# Redesigning a nanobody against a DUF2493 domain-containing protein

The target is a DUF2493 domain-containing protein, or possibly one domain of it. The nanobody is modelled at a site made up of a helical stretch, the neighbouring strands and nearby loops.

Target sequence: MTFNIGNDFRVIIAGGRDFNNYDVLYQCAKWALLNYIHSDIPITIVSGTARGADSLGESFAKDNSFSILPIPADWKRYGKKAGYLRNAEMAKHANALIAFWDGHSRGTRHMIDLAYKHNLEVLIFDYQGNLNRGD

Starting nanobody: QVQLVESGGGLVQAGGSLRLSCAASGSTSGIYSMGWYRQAPGKQRELVAAIAPFSLTDYGDFVKGRFTISRGNAKNTVYLQMNSLSVEDTAVYYCAALVIDRSGNEETYWGQGTQVTVSS

Here is the predicted structure of the unmutated complex.
């Protein structure tokens, strides 16, 4: 087990832009982070700043007084590549991914694939909060 | 309704190694952590190793770096690599799964156990 050298545990909360169930996100994220919440290690939520799961993840951070590291996409500069570049940048700053995925979103699948490529720990929930574990 | 199947136990000489495996089946979606406990005759069951989300691990003090818990790649499987075994490690080793539901209710499921016997 390896934590970052800094003083915090950094987790991406990401998922579909159409995911709007804060209660599910809250319950799933609290469940996933139980050991860190009960520890002295501060938690930072890494956010891609999109609507949907990203926004709800930011709300989760605010409701629990966790830090937020926002990493927005630069659509004006990079066009269609902006989301990919943002996802790669998020993976560089995080230890883990909590994803909310309908099984179909290509953007969410891409974030998941990048998280695996960067050796992040990954948890994937469907929109009802069932843990799908991912690949 | 979680079923746990252990394997890998047996007889080994002191100083040797064994690798235990545990596979979970059934209603596995709520499994929060998996791990290994052991019980020697006349002793209380004690934690050997556990692994929780984001690969957080915990070990009994007696392990002293000799054992390593890990997850399998494809499924709800955990492994316990046991090195530098001594007679004091002789025990029945039980796989355990801690299920925590979304309401915070906890339930622990146990395997049948696998005997590890270390001879001098």
């Amino acid at each position: 087990m390896t934590f970052n050298i800094g003083n915090d545990f950094r987790v991406i909360i990401a998922g579909g832009r159409d995911f709007n169930n804060y209660d599910v996100l809250y319950q799933c994220a609290k469940w996933a982070l139980l050991n860190y919440i009960h520890s002295d290690i501060p938690i930072t939520i890494v956010s891609g700043t999109a609507r949907g799961a990203d926004s709800l993840g930011e709300s989760f951070a605010k409701d629990n007084s966790f830090s937020i590291l926002p990493i927005p996409a630069d659509w004006k500069r990079y066009g269609k590549k902006a989301g990919y570049l943002r996802n790669a940048e998020m993976a560089k700053h995080a230890n883990a991914l909590i994803a909310f995925w309908d099984g179909h979103s290509r953007g969410t699948r891409h974030m998941i694939d990048l998280a695996y490529k960067h050796n992040l720990e990954v948890l994937i929930f469907d929109y009802q909060g069932n843990l799908n574990r991912g690949d | 309704q979680v079923q746990l199947v252990e394997s890998g136990g047996g007889l080994v000489q002191a100083g040797g190694s064994l690798r235990l495996s545990c596979a979970a089946s059934g209603s596995t979606s709520g499994i929060y952590s998996m791990g290994w406990y052991r019980q020697a005759p006349g002793k209380q069951r004690e934690l050997v190793a556990a692994i929780a989300p984001f690969s957080l691990t915990d070990y009994g003090d007696f392990v002293k770096g000799r054992f390593t818990i890990s997850r399998g790649n494809a499924k709800n499987t955990v492994y316990l690599q046991m090195n530098s075994l001594s007679v004091e490690d002789t025990a029945v080793y039980y796989c355990a799964a801690l299920v925590i539901d979304r309401s915070g209710n906890e339930e622990t499921y146990w395997g049948q156990g696998t005997q590890v016997t270390v001879s001098s």

All structures and binding effects here come from computation, not measurement. Numbering runs sequentially along each chain rather than following an antibody scheme. Each design is made from the best one so far, called the reference, and compared with it.

## 1. L56K

Binder L56, in CDR2, rests against target N35 and Y36. With lysine there, predicted binding goes up, and L56K joins the reference. The lysine touches the same two residues, so the contacts don't explain the gain.

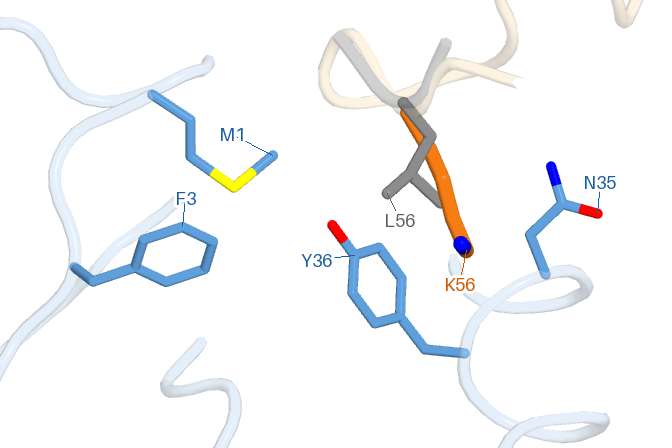
L56K near target N35 and Y36, with the old side chain gray, the new one orange and target residues blue. Throughout, dashed lines are the polar contacts of just the one model drawn; some don't hold up in repeat predictions, and the text doesn't count them.

## 2. I100L

In CDR3, I100 contacts target L34 and hydrogen-bonds through its backbone to target W31. The leucine variant is predicted to perform on par with the reference, so isoleucine stays. Leucine keeps the backbone bond and leans on W31 instead of L34, while CDR2 picks up contacts along the target helix. The two similarly sized side chains appear interchangeable.

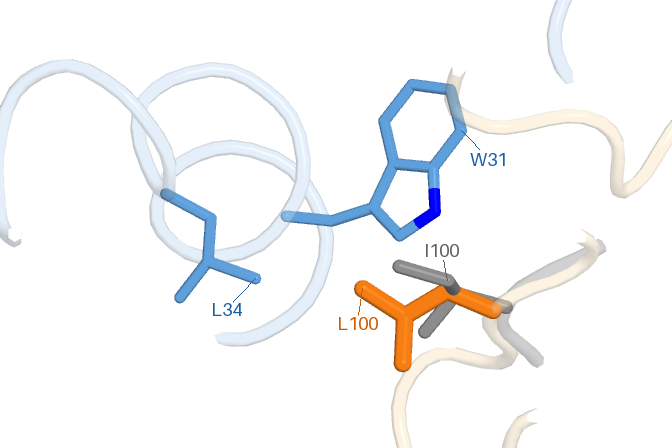
I100L beside target W31 and L34.

## 3. I100Y

The same isoleucine, next to target W31 and L34, now becomes tyrosine. This seems to hurt predicted binding badly, and the change is dropped. No reliable bound arrangement emerges, so there are no new contacts to read. The ring may be too bulky for this spot.

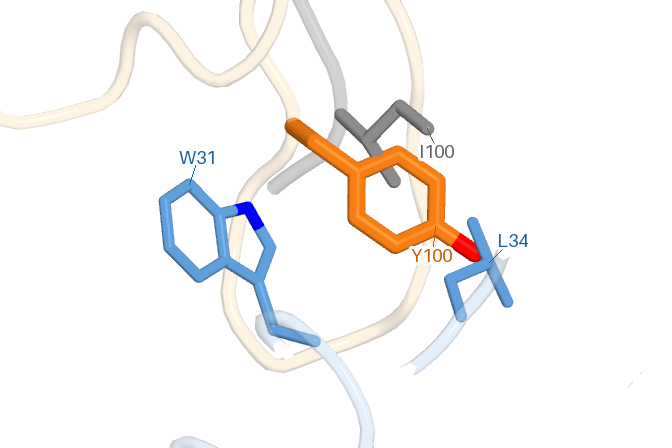
I100Y with target W31 and L34.

## 4. K56F

Binder K56, lying against target N35 and Y36, becomes phenylalanine. The computed binding call is an improvement, and F56 is carried forward. The ring keeps both contacts and also reaches target S39, while binder F54 gains a backbone hydrogen bond to Y36. A broad, flat side chain probably covers this end of the helix more fully.

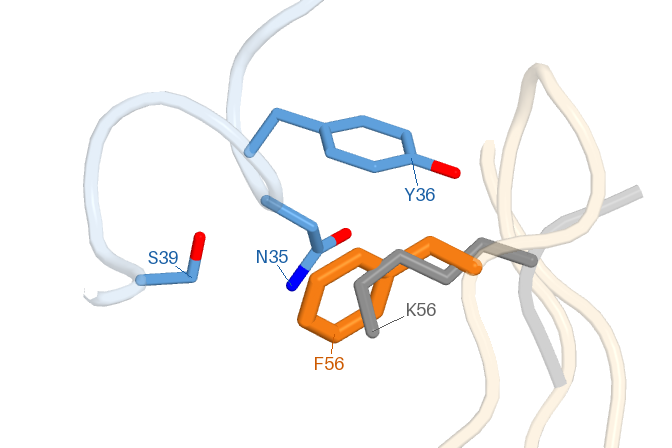
K56F alongside target N35, Y36 and S39.

## 5. S29D

S29 in CDR1 only grazes target R133. If the binder takes on aspartate here, its engagement will likely stay about the same, so the reference stands. D29 just brushes target L131 and forms no salt bridge with R133. The position seems too peripheral for the added charge to count.

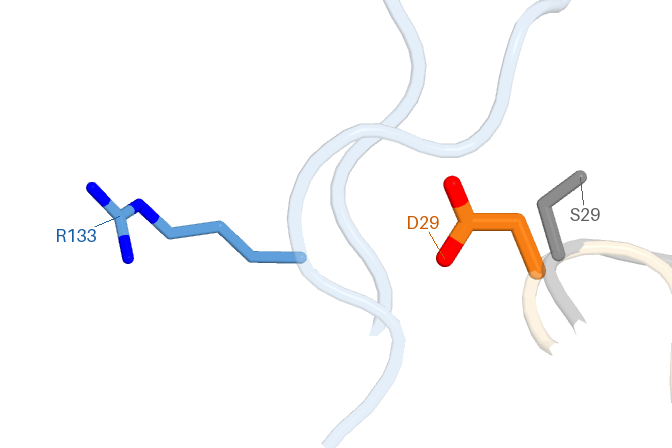
S29D near target R133.

## 6. Y32M and P53V

Binder Y32, in CDR1, sits against target W31, L34 and N35, hydrogen-bonding to both the side chain and backbone of N35. P53, in CDR2, makes only glancing contact with target W31, A32, Y36 and L123. Replacing them with methionine and valine gives a large gain in predicted affinity, and both changes enter the reference.

M32 keeps the W31 and L34 contacts but gives up N35, while V53 settles against target W31 and A32. Closer nonpolar packing on the helix plausibly outweighs the lost hydrogen bonds, though neither change can be credited alone.

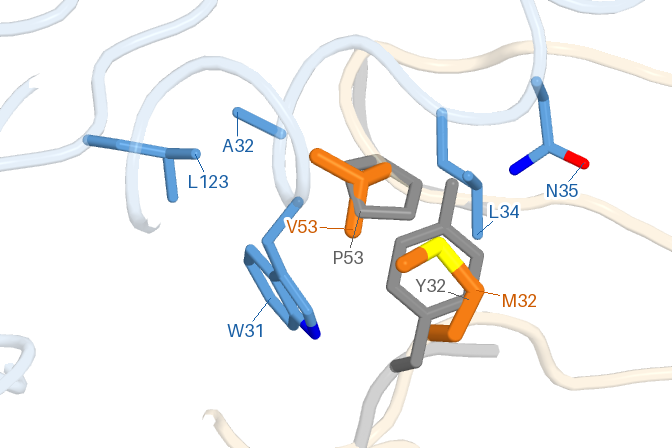
Y32M and P53V among target W31, A32, L34, N35 and L123.

## 7. M32Y and F54L

Binder M32, touching target W31 and L34, returns to tyrosine, and binder F54 becomes leucine. F54 occupies a mostly hydrophobic target pocket formed by F9, A32, L33, A96, I98, E121 and L123. Predicted binding moves downward, and the pair is not kept.

Tyrosine hydrogen-bonds to the target backbone at L34 and N35, but leucine no longer reaches A96, I98 or E121. Some contacts appear elsewhere, while binder R102 loses its bond to target Q128. An underfilled pocket is a likely cost, although the tyrosine may contribute.

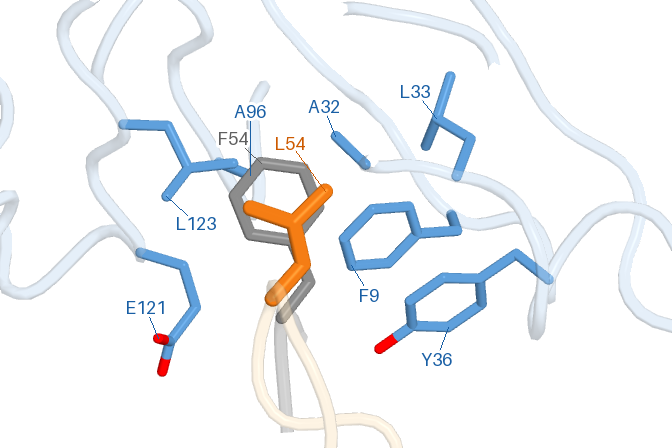
F54L amid target F9, A32, L33, Y36, A96, E121 and L123.

## 8. T28Q

T28 in CDR1 has only a faint contact with target R133. The glutamine variant is expected to do about as well as the reference, which stays unchanged. The new side chain finds no lasting partner, suggesting that this position contributes little.

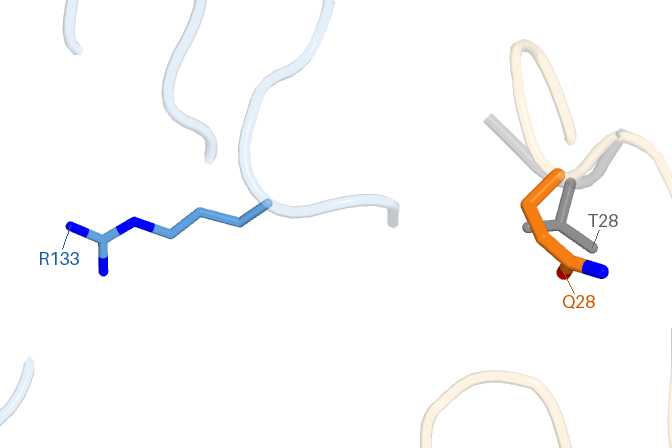
T28Q near target R133.

## 9. V53L and S55G

Binder V53 nestles against target W31 and A32, and binder S55 hydrogen-bonds to target E121. Swapping in leucine and glycine appears to harm modelled binding, so neither is adopted.

Leucine touches the same residues as valine, while glycine merely skims target Y36 and E121. Losing the serine's hydrogen bond could explain the drop, but so could a looser loop or crowding by leucine.

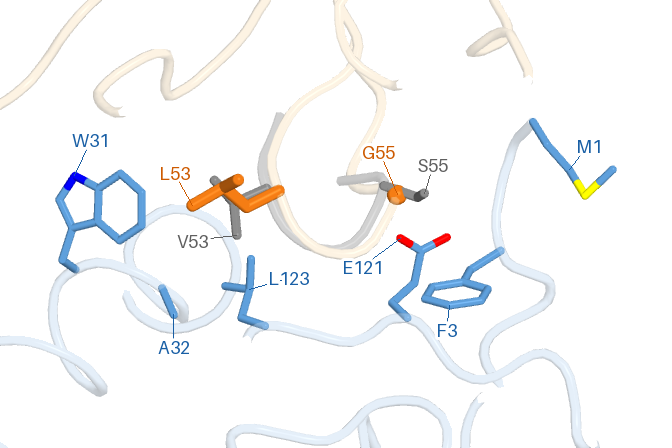
V53L and S55G with target W31, A32, E121 and L123.

## 10. G30F and V53W

G30 in CDR1, which lightly touches target W31, becomes phenylalanine. Binder V53, on target W31 and A32, becomes tryptophan. The prediction calls binding greatly weakened, and the reference holds.

F30 lies against W31, while W53 leaves A32 and spans target W31, L123 and R133. CDR2 also gains backbone hydrogen bonds to target E121. These added contacts don't account for the loss, though fitting in the large rings may strain the loops.

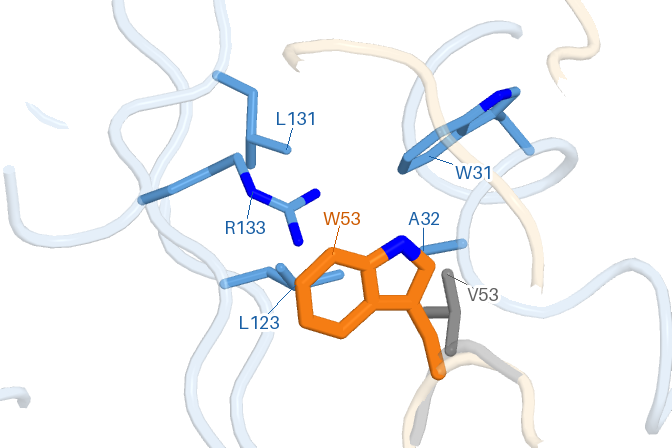
V53W among target W31, A32, L123, L131 and R133.

## 11. F54L and F56R

Binder F54 fills the pocket, and binder F56 covers target N35, Y36 and S39. With leucine and arginine in their places, computed affinity takes a large loss, and both are discarded.

L54 lacks the contacts with target I98 and E121. R56 hydrogen-bonds to the N35 backbone but misses S39, and binder R102 again loses its bond to target Q128. Reduced packing at both changed positions probably matters, in unknown proportions.

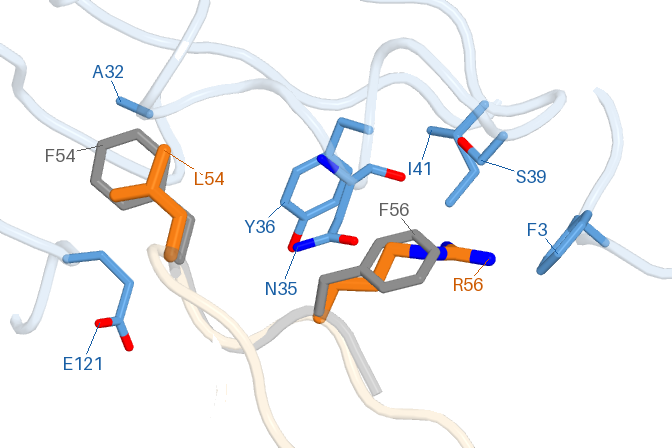
F54L and F56R near target A32, N35, Y36, S39 and E121.

## 12. F54Y and R102I

The binder's pocket residue F54 becomes tyrosine, and R102 in CDR3 becomes isoleucine. The arginine hydrogen-bonds to target Q27 and the Q128 backbone, and touches target G129. Predicted binding heads sharply downward, leaving the reference in place.

The complex cannot be modelled with confidence. Burying a hydroxyl in a greasy pocket is a plausible penalty, but its effect can't be separated from that of the isoleucine.

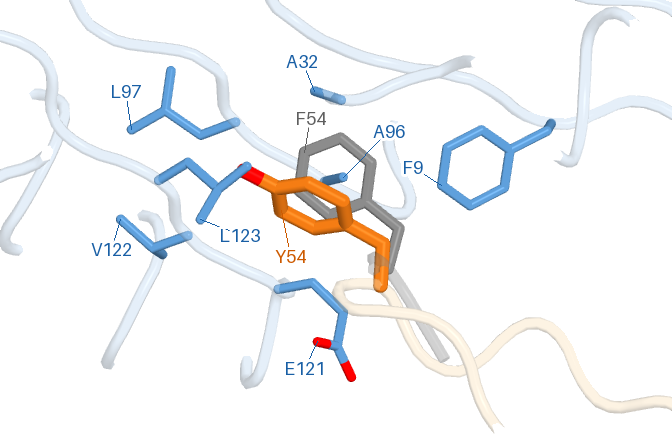
F54Y laid onto the reference's pose, with target F9, A32, A96, E121 and L123.

## 13. R102Y

Binder R102, with its links to target Q27, Q128 and G129, now changes alone. The tyrosine variant is predicted to roughly match the reference, so arginine remains. Y102 lies against target Q27, C28 and W31 and hydrogen-bonds to the G129 backbone. These interactions apparently make up for those lost.

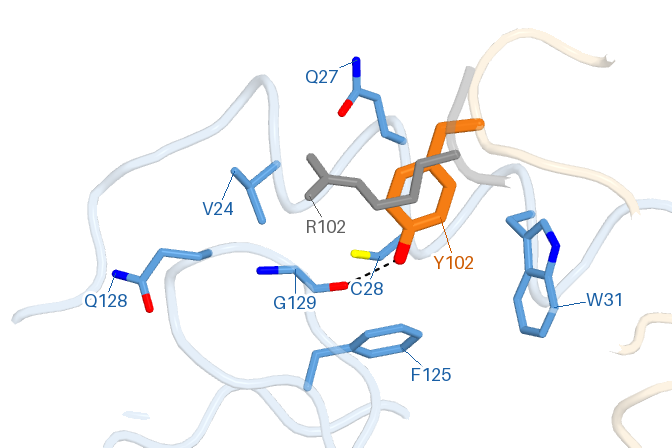
R102Y beside target Q27, C28, W31, Q128 and G129.

## 14. I100W

In the current reference, binder I100 engages the target through its backbone bond to W31. Tryptophan here looks very damaging to predicted binding and is rejected. It keeps that bond and adds packing against target W31 and L34, so contacts alone don't explain the result. Since leucine is tolerated and tyrosine is not, the position may lack room for a large ring.

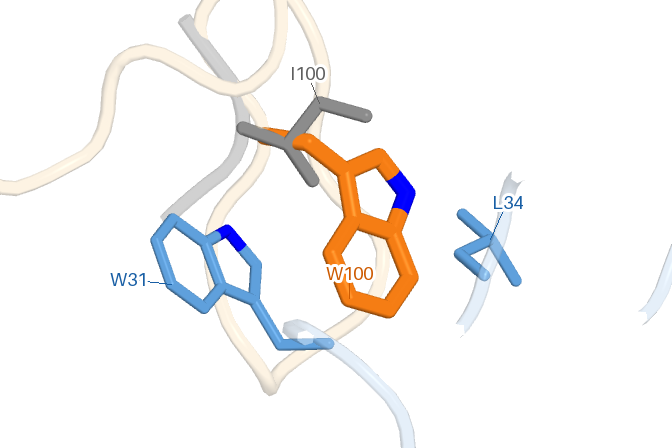
I100W next to target W31 and L34.

## 15. F54R and F56V

Binder F54, in the pocket, becomes arginine, and binder F56, over target N35, Y36 and S39, becomes valine. Binding is computed to be far weaker, so neither is retained. No trustworthy placement is found. Burying a charge among nonpolar residues is probably costly, and valine may also cover too little of the surface around Y36.

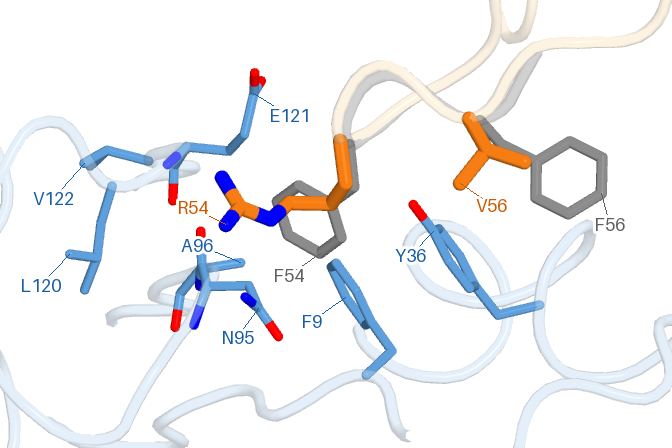
F54R and F56V laid onto the reference's pose, with target F9, Y36, A96 and E121.

## What this target wants from a binder

The best overall is design 6, which carries Y32M, P53V and L56F and is predicted to bind far better than the starting nanobody, with a confidently modelled interface.

Final sequence: QVQLVESGGGLVQAGGSLRLSCAASGSTSGIMSMGWYRQAPGKQRELVAAIAVFSFTDYGDFVKGRFTISRGNAKNTVYLQMNSLSVEDTAVYYCAALVIDRSGNEETYWGQGTQVTVSS

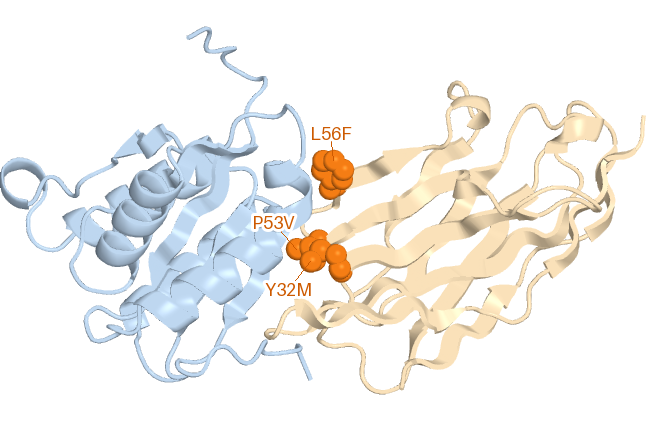
The whole final complex, with the target pale blue, the binder pale orange and side chains that differ from the start as orange spheres.

The predictions favor a largely hydrophobic interface centred on CDR2. Phenylalanine at binder position 54 fills the pocket between helix and strands, and another at 56 covers target N35, Y36 and S39. Binder M32 and V53 are favored as a pair around target W31. Polar support comes from binder S55 bonding to target E121, and from the backbone of position 100 bonding to W31. Isoleucine or leucine suits 100, arginine or tyrosine serves at 102, and the changes tried at 28 and 29 matter little.

The predictions argue against large aromatics at 100. They also disfavor replacing F54, enlarging V53 or G30, and removing the S55 side chain, although that evidence comes only from paired changes. Throughout, a close fit appears to matter more than extra bulk or extra contacts.